# Reworking a nanobody against the bacterial regulator CbI

The starting design was a nanobody modelled against a largely helical stretch of CbI, a bacterial LysR-family regulator of alkanesulfonate utilization.

Target: MNFQQLKIIREAARQDYNLTEVANMLYTSQSGVSRHIRELEEELGIEIFIRRGKRLLGMTEPGKALLSIAERILNEAQ

Starting nanobody: QVQLVESGGGVVQTGDSLMLSCTVSGHTSGILLMGWFRQTPRKQREFVAAIIVFDGRTIYGNSVKGRFTVSRDNAKNMVYLRMNSLKPEDTAVYFCAVLILELDSSGDLRVYRYWGQGTQVTVSS

Structure prediction before any mutation:
């Protein structure tokens, strides 16, 4: 898991799980954001986000733990 | 670079308790999260419980809330899972896991996930 994936997790929570807005805020494509999320969930073997179809609605409990870690790491990197 | 060894699994009866332990050894500086997952033959690996190292906050899967407790021993780099009121649906291979902040081969910081080999828990009806 790299810093770009940590930024995507944090920004998804900030943008109310709107991946188009996540992509805009991170200066990248929505399809790239979606791929990074899927790759991360496959790597970890868990669902980070709660879904309806392809739409993200919120975070799972392990997703909330990962968000706390991402916030800590990204704040210390500043 | 880290090794995780689970122990404490076994065969028990419905309503019994068990405690699992996991020893984390190797380059253990930078551990961010310690936790437990479980795997049955019919399902994907399920999140069970975790503890966030920097603030001690614990997180539980919905199916185990109120029955399971995760804890750790800071001095020994060990994480524990106390499982109370066990049910047949808790039967699984239980895996210890850590997230750890490490330098990669280029000297950049990354977060790595490590798994143990697992320990079997079987709950008879």

Residues are numbered sequentially along each chain, without an antibody numbering scheme. All structures here were computed, and their effects on binding were predicted from those models rather than measured.

The nanobody's CDR1 and CDR2 lay along a target helix. Its L32 and L33 packed on I69, I52 on A65, I59 on E61, and F54 on S68, I69 and R72, while R57 hydrogen-bonded to S68. Framework residues F37 and F47 rested on the target's I46 and P62. In CDR3, L109 touched the target's F3, V111 met M1 through packing and a backbone hydrogen bond, and R113 packed on L44 while hydrogen-bonding to the E43 backbone.

Each round applied swaps to the best nanobody so far, called the parent.

## Round 1: R57N/R110L

Predicted binding after R57N/R110L was far worse than the parent's, and the model could not place the nanobody reliably. Asparagine is much shorter than arginine and may have been unable to reach the target's S68. R110, in CDR3, had only grazed the target's M1 and N2.

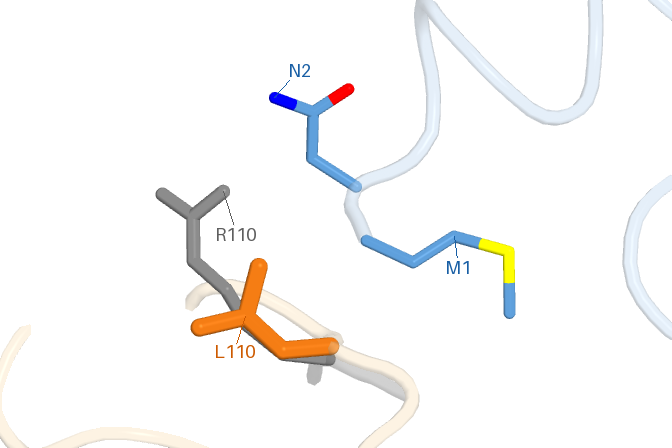
R110L beside the target's M1 and N2, with the old side chain gray, the new one orange and target residues blue. Throughout, dashed lines are the polar contacts of just the one model drawn; the text goes by what most predictions agree on, which may be fewer bonds.

## Round 2: L32F/I59L/L99F

L32F/I59L/L99F made the nanobody much less sticky in the model, with no dependable binding position. L32 had packed on the target's I69 and I59 on E61, while CDR3's L99 had brushed L44, L66 and I69. The two added rings may have crowded the area around I69.

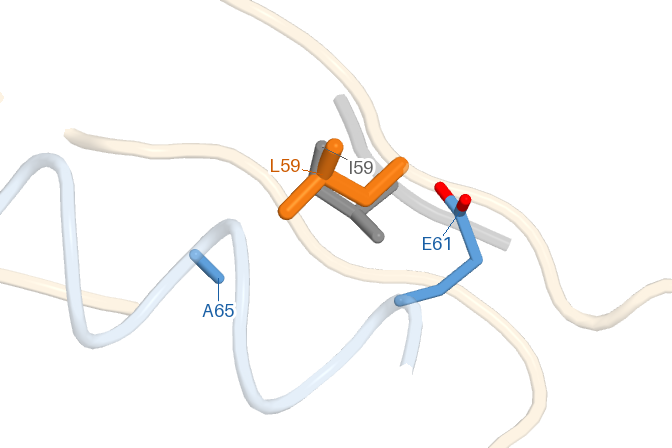
I59L near the target's E61 and A65.

## Round 3: L99F/R113K

For L99F/R113K, the computed result was a loss relative to the parent, again with an uncertain placement. Lysine kept R113's charge but lacked the broad guanidinium group, which might have mattered near the target's E43. L99F had now appeared in two losses, though never alone.

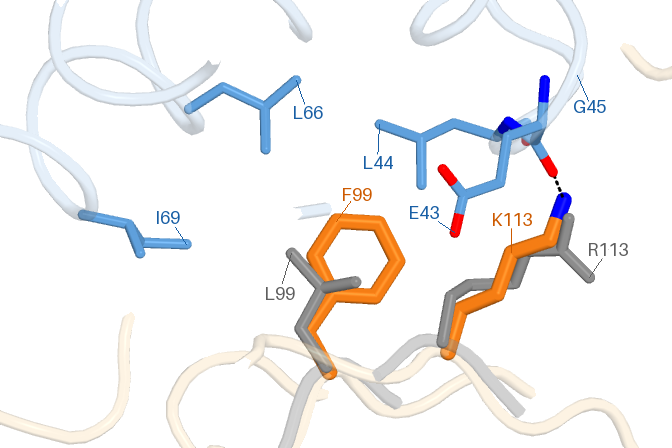
R113K and L99F with the target's E43, L44, G45, L66 and I69.

## Round 4: Y112K/R113Q

Binding after Y112K/R113Q was predicted to be better than the parent's. Neither tyrosine nor lysine at 112 touched the target consistently. Q113 still packed on the target's L44 but gave up arginine's hydrogen bond to the E43 backbone, so the contacts did not explain the gain. Both swaps were carried forward.

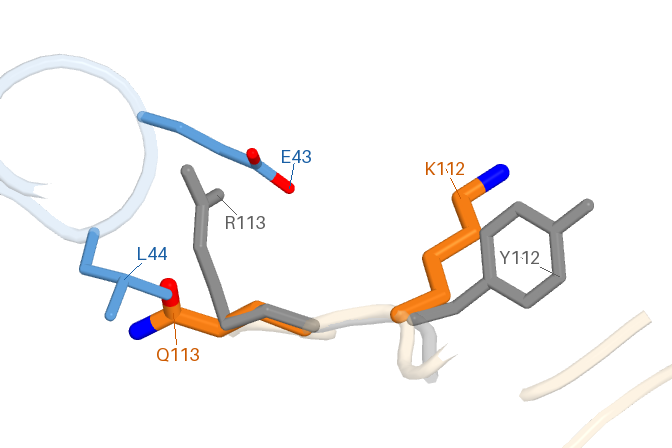
R113Q and Y112K near the target's E43 and L44.

## Round 5: I52L/L109I

I52L/L109I rendered the nanobody stickier by prediction. Position 52 shifted its packing from the target's A65 to I69. I109 only skimmed N2, F3 and I73, where leucine had packed on F3, but the nanobody's L101 gained contact with I73. Moving the side chains' branch points may have improved the fit against the helix.

This became the parent. In its model, Q113 also hydrogen-bonded to the target's L44 backbone, and I59 reached A65 as well as E61.

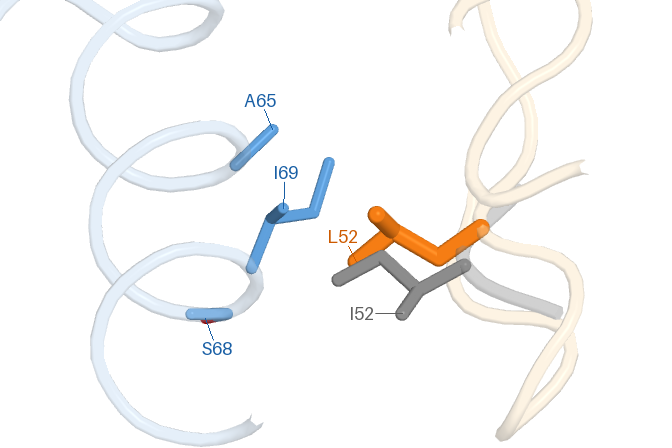
I52L alongside the target's A65, S68 and I69.

## Round 6: I59W/V111R

The I59W/V111R variant showed a large predicted loss and no trustworthy docking arrangement. Tryptophan may have been too bulky against the target's E61 and A65. At 111, a long, charged arginine replaced the compact valine that had packed on the target's M1, plausibly a poor match for that oily side chain.

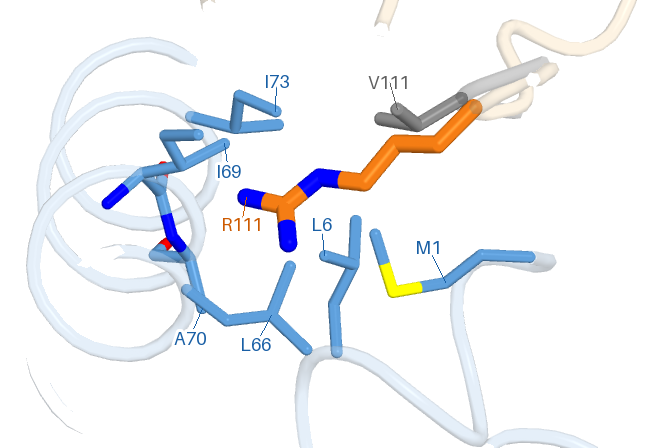
V111R, laid onto the earlier design's pose, among the target's M1, L6, L66, I69, A70 and I73.

## Round 7: R57I/R110Q

Computed binding after R57I/R110Q fell far below the parent's, and the complex was poorly defined. Isoleucine's side chain cannot hydrogen-bond to the target's S68. Since R110 had so little contact to lose, position 57 was the likelier cause, though this pairing could not establish it.

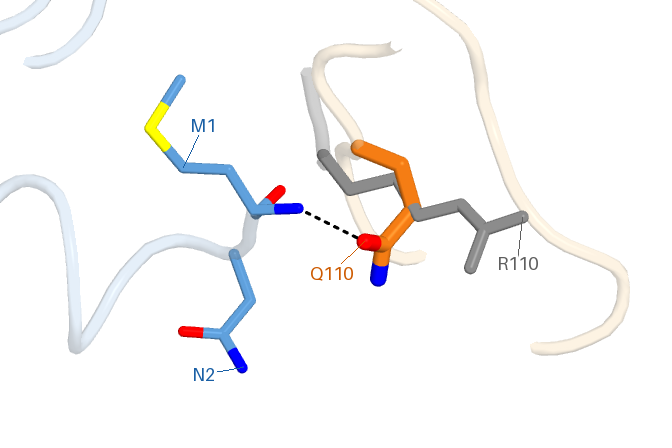
R110Q next to the target's M1 and N2.

## Round 8: L52Y/F54V/V111L

L52Y/F54V/V111L left the nanobody far less sticky in the prediction, without a convincing fit. Tyrosine added bulk where L52 met the target's I69, and valine removed the ring lying on S68 and R72. Leucine at 111 could in principle keep the backbone bond to M1, but needed more room than valine.

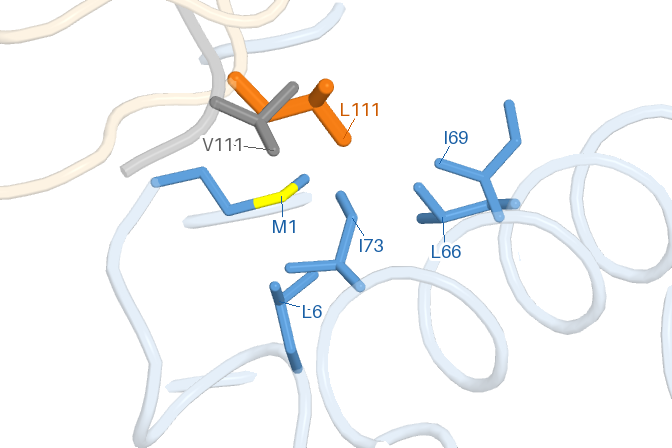
V111L amid the target's M1, L6, L66, I69 and I73.

## Round 9: L52E/V111S

For L52E/V111S, the modelled outcome was a steep loss, with the nanobody's position unresolved. Both swaps made a hydrophobic contact polar: glutamate replaced the leucine on the target's I69, and serine the valine on M1. Burying such groups without partners is usually costly.

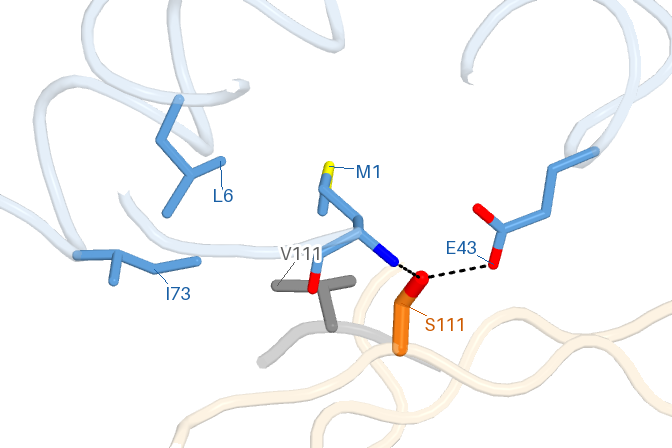
V111S with the target's M1, L6, E43 and I73.

## Round 10: L33V/L52Y/R57H

Predicted binding after L33V/L52Y/R57H was much worse than the parent's, and no reliable complex emerged. L33 and L52 had both packed on the target's I69, and one shrank while the other grew. Histidine can form hydrogen bonds, but may have lacked R57's reach to S68.

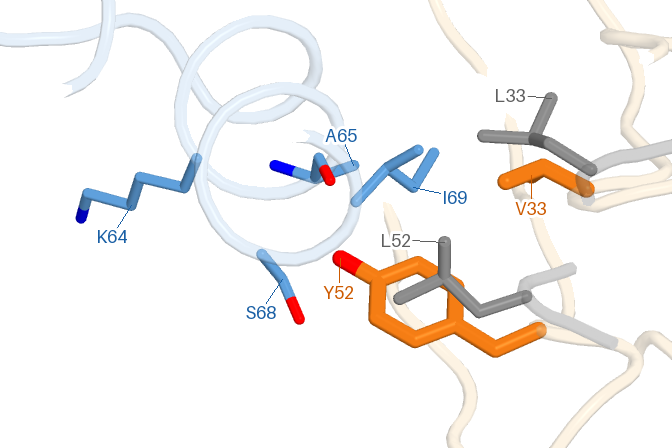
L52Y and L33V facing the target's K64, A65, S68 and I69.

## Round 11: L33V/I59M/L101Y

L33V/I59M/L101Y made the modelled nanobody far less sticky. V33 still packed on the target's I69, and Y101 on I73, which I109 now also contacted. However, M59 kept A65 while losing E61, and the nanobody's L32 came off I69. The fit along the helix may have loosened.

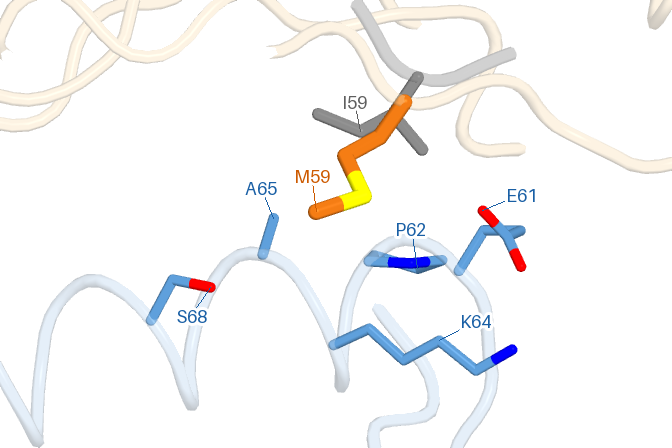
I59M against the target's E61, P62, K64, A65 and S68.

## Round 12: L32R/L101R

The prediction for L32R/L101R was a loss relative to the parent. The arginines kept the leucines' packing on the target's I69 and I73, and each formed a salt bridge with E76. Meanwhile, Q113 lost its hydrogen bond to the L44 backbone. Drawing two positive charges toward one glutamate may have cost more than the bridges returned.

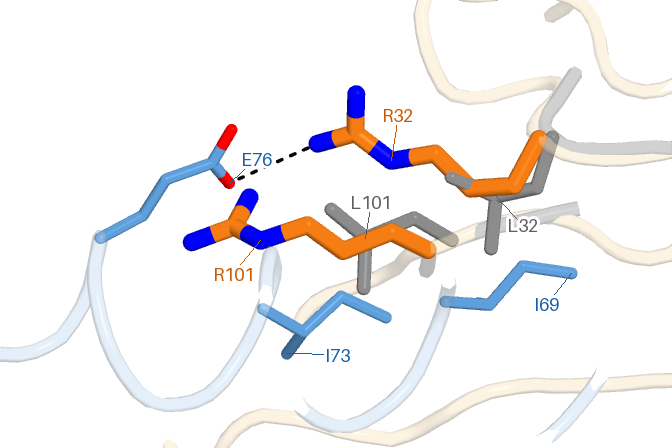
L32R and L101R with the target's I69, I73 and E76.

## Round 13: I59E/I109N

Binding after I59E/I109N was expected to be far weaker than the parent's. E59 kept the target's A65 but lost E61, perhaps repelled by its like charge. N109 packed on F3, while L101 left I73. New contacts did not compensate: the nanobody's F47 packed on E61, its K65 formed a salt bridge with that glutamate, and F54 reached I69.

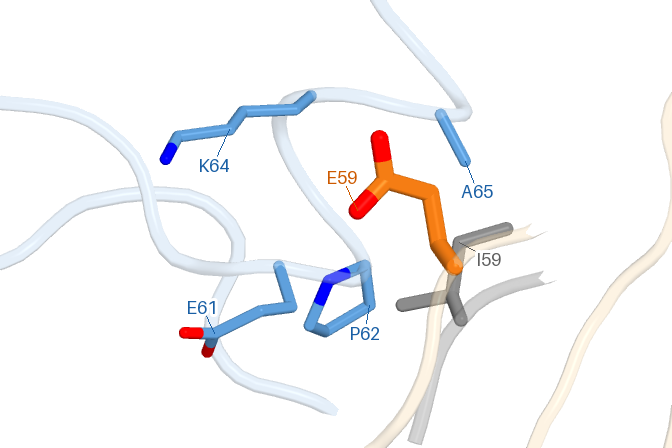
I59E near the target's E61, P62, K64 and A65.

## Round 14: L33Y/F54T

L33Y/F54T sharply reduced the nanobody's predicted stickiness. Despite its size, Y33 made only glancing contact with the target's I69. T54 kept R72 but lost S68, presumably because threonine covers less surface than phenylalanine. The nanobody's W115 picked up packing on L44, which was not enough.

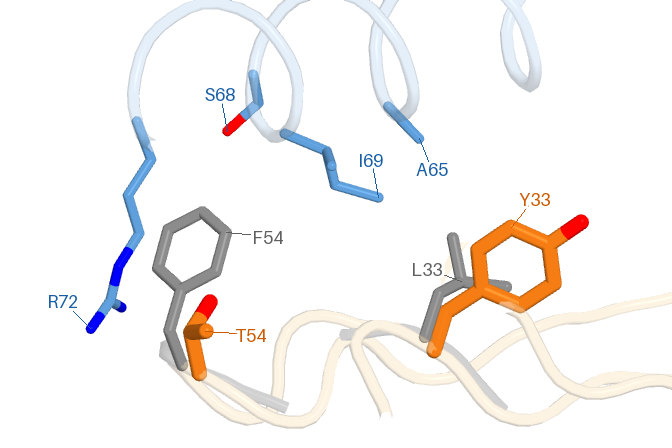
F54T and L33Y along the target's A65, S68, I69 and R72.

## Round 15: I100R/L101K/Q113R

For I100R/L101K/Q113R, the computed result was rough parity with the parent, which stayed in place. Position 100 had no lasting target contact before or after. K101 kept the packing on the target's I73 and added a salt bridge to E76, and I109 also packed on I73. R113 stayed on L44 but moved its hydrogen bond to the E43 backbone. Gains and costs may have cancelled.

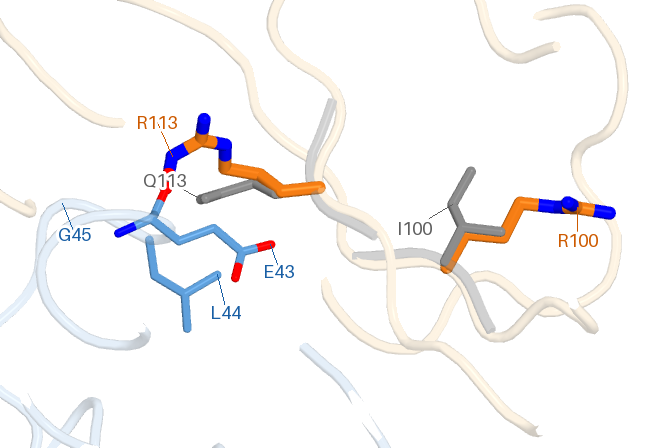
Q113R and I100R near the target's E43, L44 and G45.

## Round 16: R110Y/Q113Y

Modelled binding after R110Y/Q113Y was far worse than the parent's. Y110 grazed the target's M1 and N2 just as arginine had. Y113 packed on both E43 and L44, trading glutamine's bond to the L44 backbone for one to E43's. These contacts offered no clear reason for so large a drop.

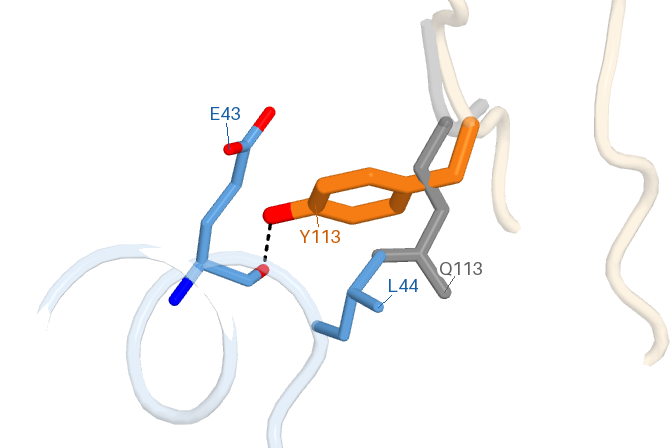
Q113Y beside the target's E43 and L44.

## Round 17: L52V/I100R/Q113R

L52V/I100R/Q113R rendered the nanobody much less sticky by computation. V52 packed on the target's A65 instead of I69, which F54 now touched. R100 again stayed off the target, and R113 packed on L44 and hydrogen-bonded to the E43 and L44 backbones. Round 15 had shared both arginines and broken even, which pointed to the shorter V52, the absence of K101, or both.

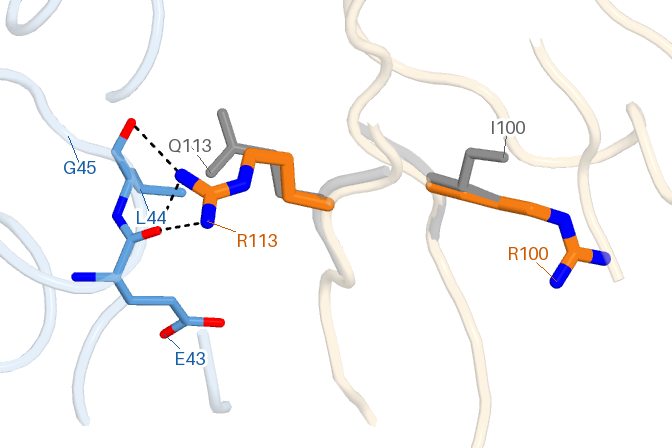
Q113R and I100R with the target's E43, L44 and G45.

## Round 18: I109F/Q113R

The I109F/Q113R variant gave a large loss in predicted binding. F109 packed on the target's F3, but L101 lost I73, and R113 merely brushed E43 and L44 where glutamine had packed and hydrogen-bonded. The larger ring may have displaced CDR3. As in round 13, firmer contact with F3 came with L101 leaving I73.

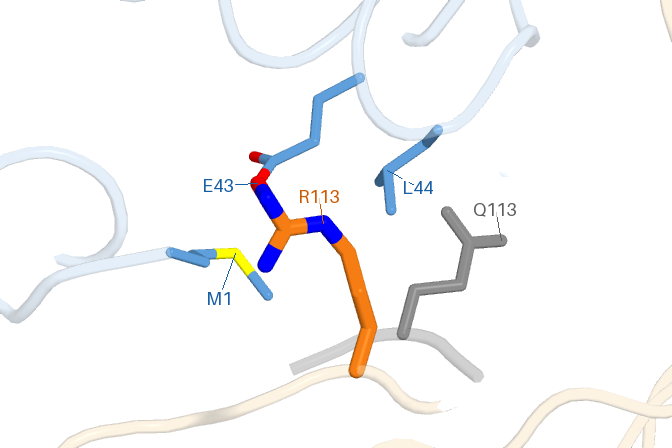
Q113R near the target's M1, E43 and L44.

## Round 19: L33M/L101K/R110V

Binding after L33M/L101K/R110V was predicted to be better than the parent's, and all three swaps were kept. M33 maintained the packing on the target's I69, while V110, like arginine, only skimmed M1 and N2. K101 packed on I73 and formed a salt bridge with E76, and I109 gained packing on I73. Lysine plausibly suited this spot, with its carbon chain on isoleucine and its charge at glutamate, but its share of the gain was not isolated.

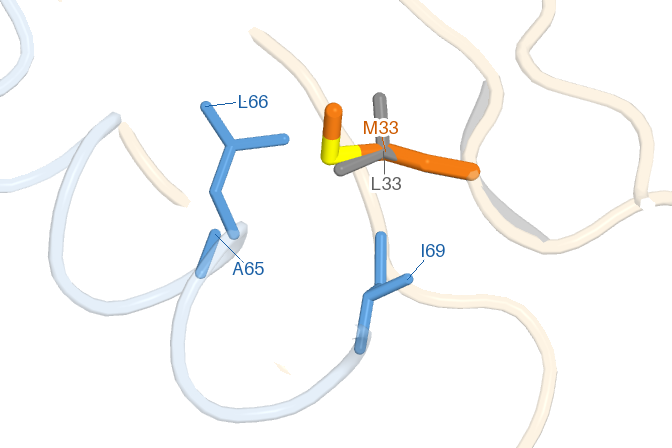
L33M facing the target's A65, L66 and I69.

## The final design

Round 19 produced the best design overall, carrying L33M/I52L/L101K/L109I/R110V/Y112K/R113Q. Its predicted binding was far better than the starting nanobody's, and its interface was modelled with confidence.

Final nanobody: QVQLVESGGGVVQTGDSLMLSCTVSGHTSGILMMGWFRQTPRKQREFVAAILVFDGRTIYGNSVKGRFTVSRDNAKNMVYLRMNSLKPEDTAVYFCAVLIKELDSSGDIVVKQYWGQGTQVTVSS

In this model, L52 rested on the target's A65 rather than I69, so that shift in round 5 did not persist.

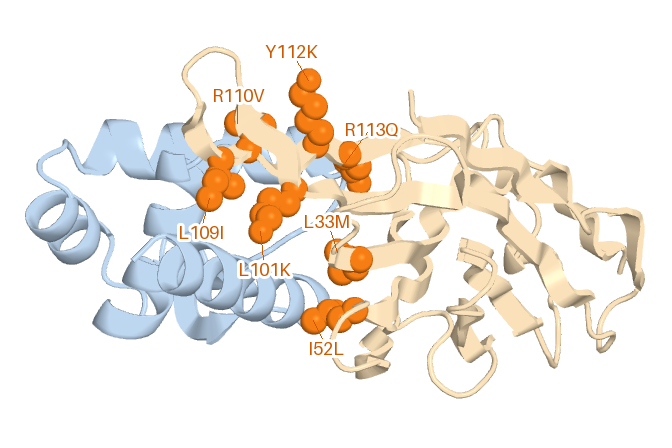
The final complex, with the target pale blue, the nanobody pale orange and side chains that differ from the start as orange spheres.

## What this target wants from a binder

The predictions favor close hydrophobic packing along the target's E61 to E76 helix, with a few polar contacts. Because swaps always came in groups, the preferences at single positions are inferences.

On the nanobody, the favored side chains are leucine at 32 and flexible, unbranched methionine (or leucine) at 33 against the target's I69, leucine at 52 near A65, isoleucine at 59 over E61, P62 and A65, and phenylalanine at 54 on R72. Arginine at 57 supplies the hydrogen bond to S68, and framework F37 and F47 cover I46 and P62.

In CDR3, the models favor lysine at 101 to span the target's I73 and E76, isoleucine at 109 against F3 and I73, compact valine at 111 on M1, and glutamine at 113 to pack and hydrogen-bond at L44. Positions 110 and 112 make little contact and accommodated valine and lysine.

The predictions argue against new aromatic rings at the interface, smaller side chains at 33, 52 or 54, acidic ones at 52 or 59, and replacing R57 or V111. They also give little reason to collect salt bridges for their own sake: the design with two arginines on the target's E76 lost ground, while the best paired that glutamate with a lysine and kept the surrounding hydrophobic contacts.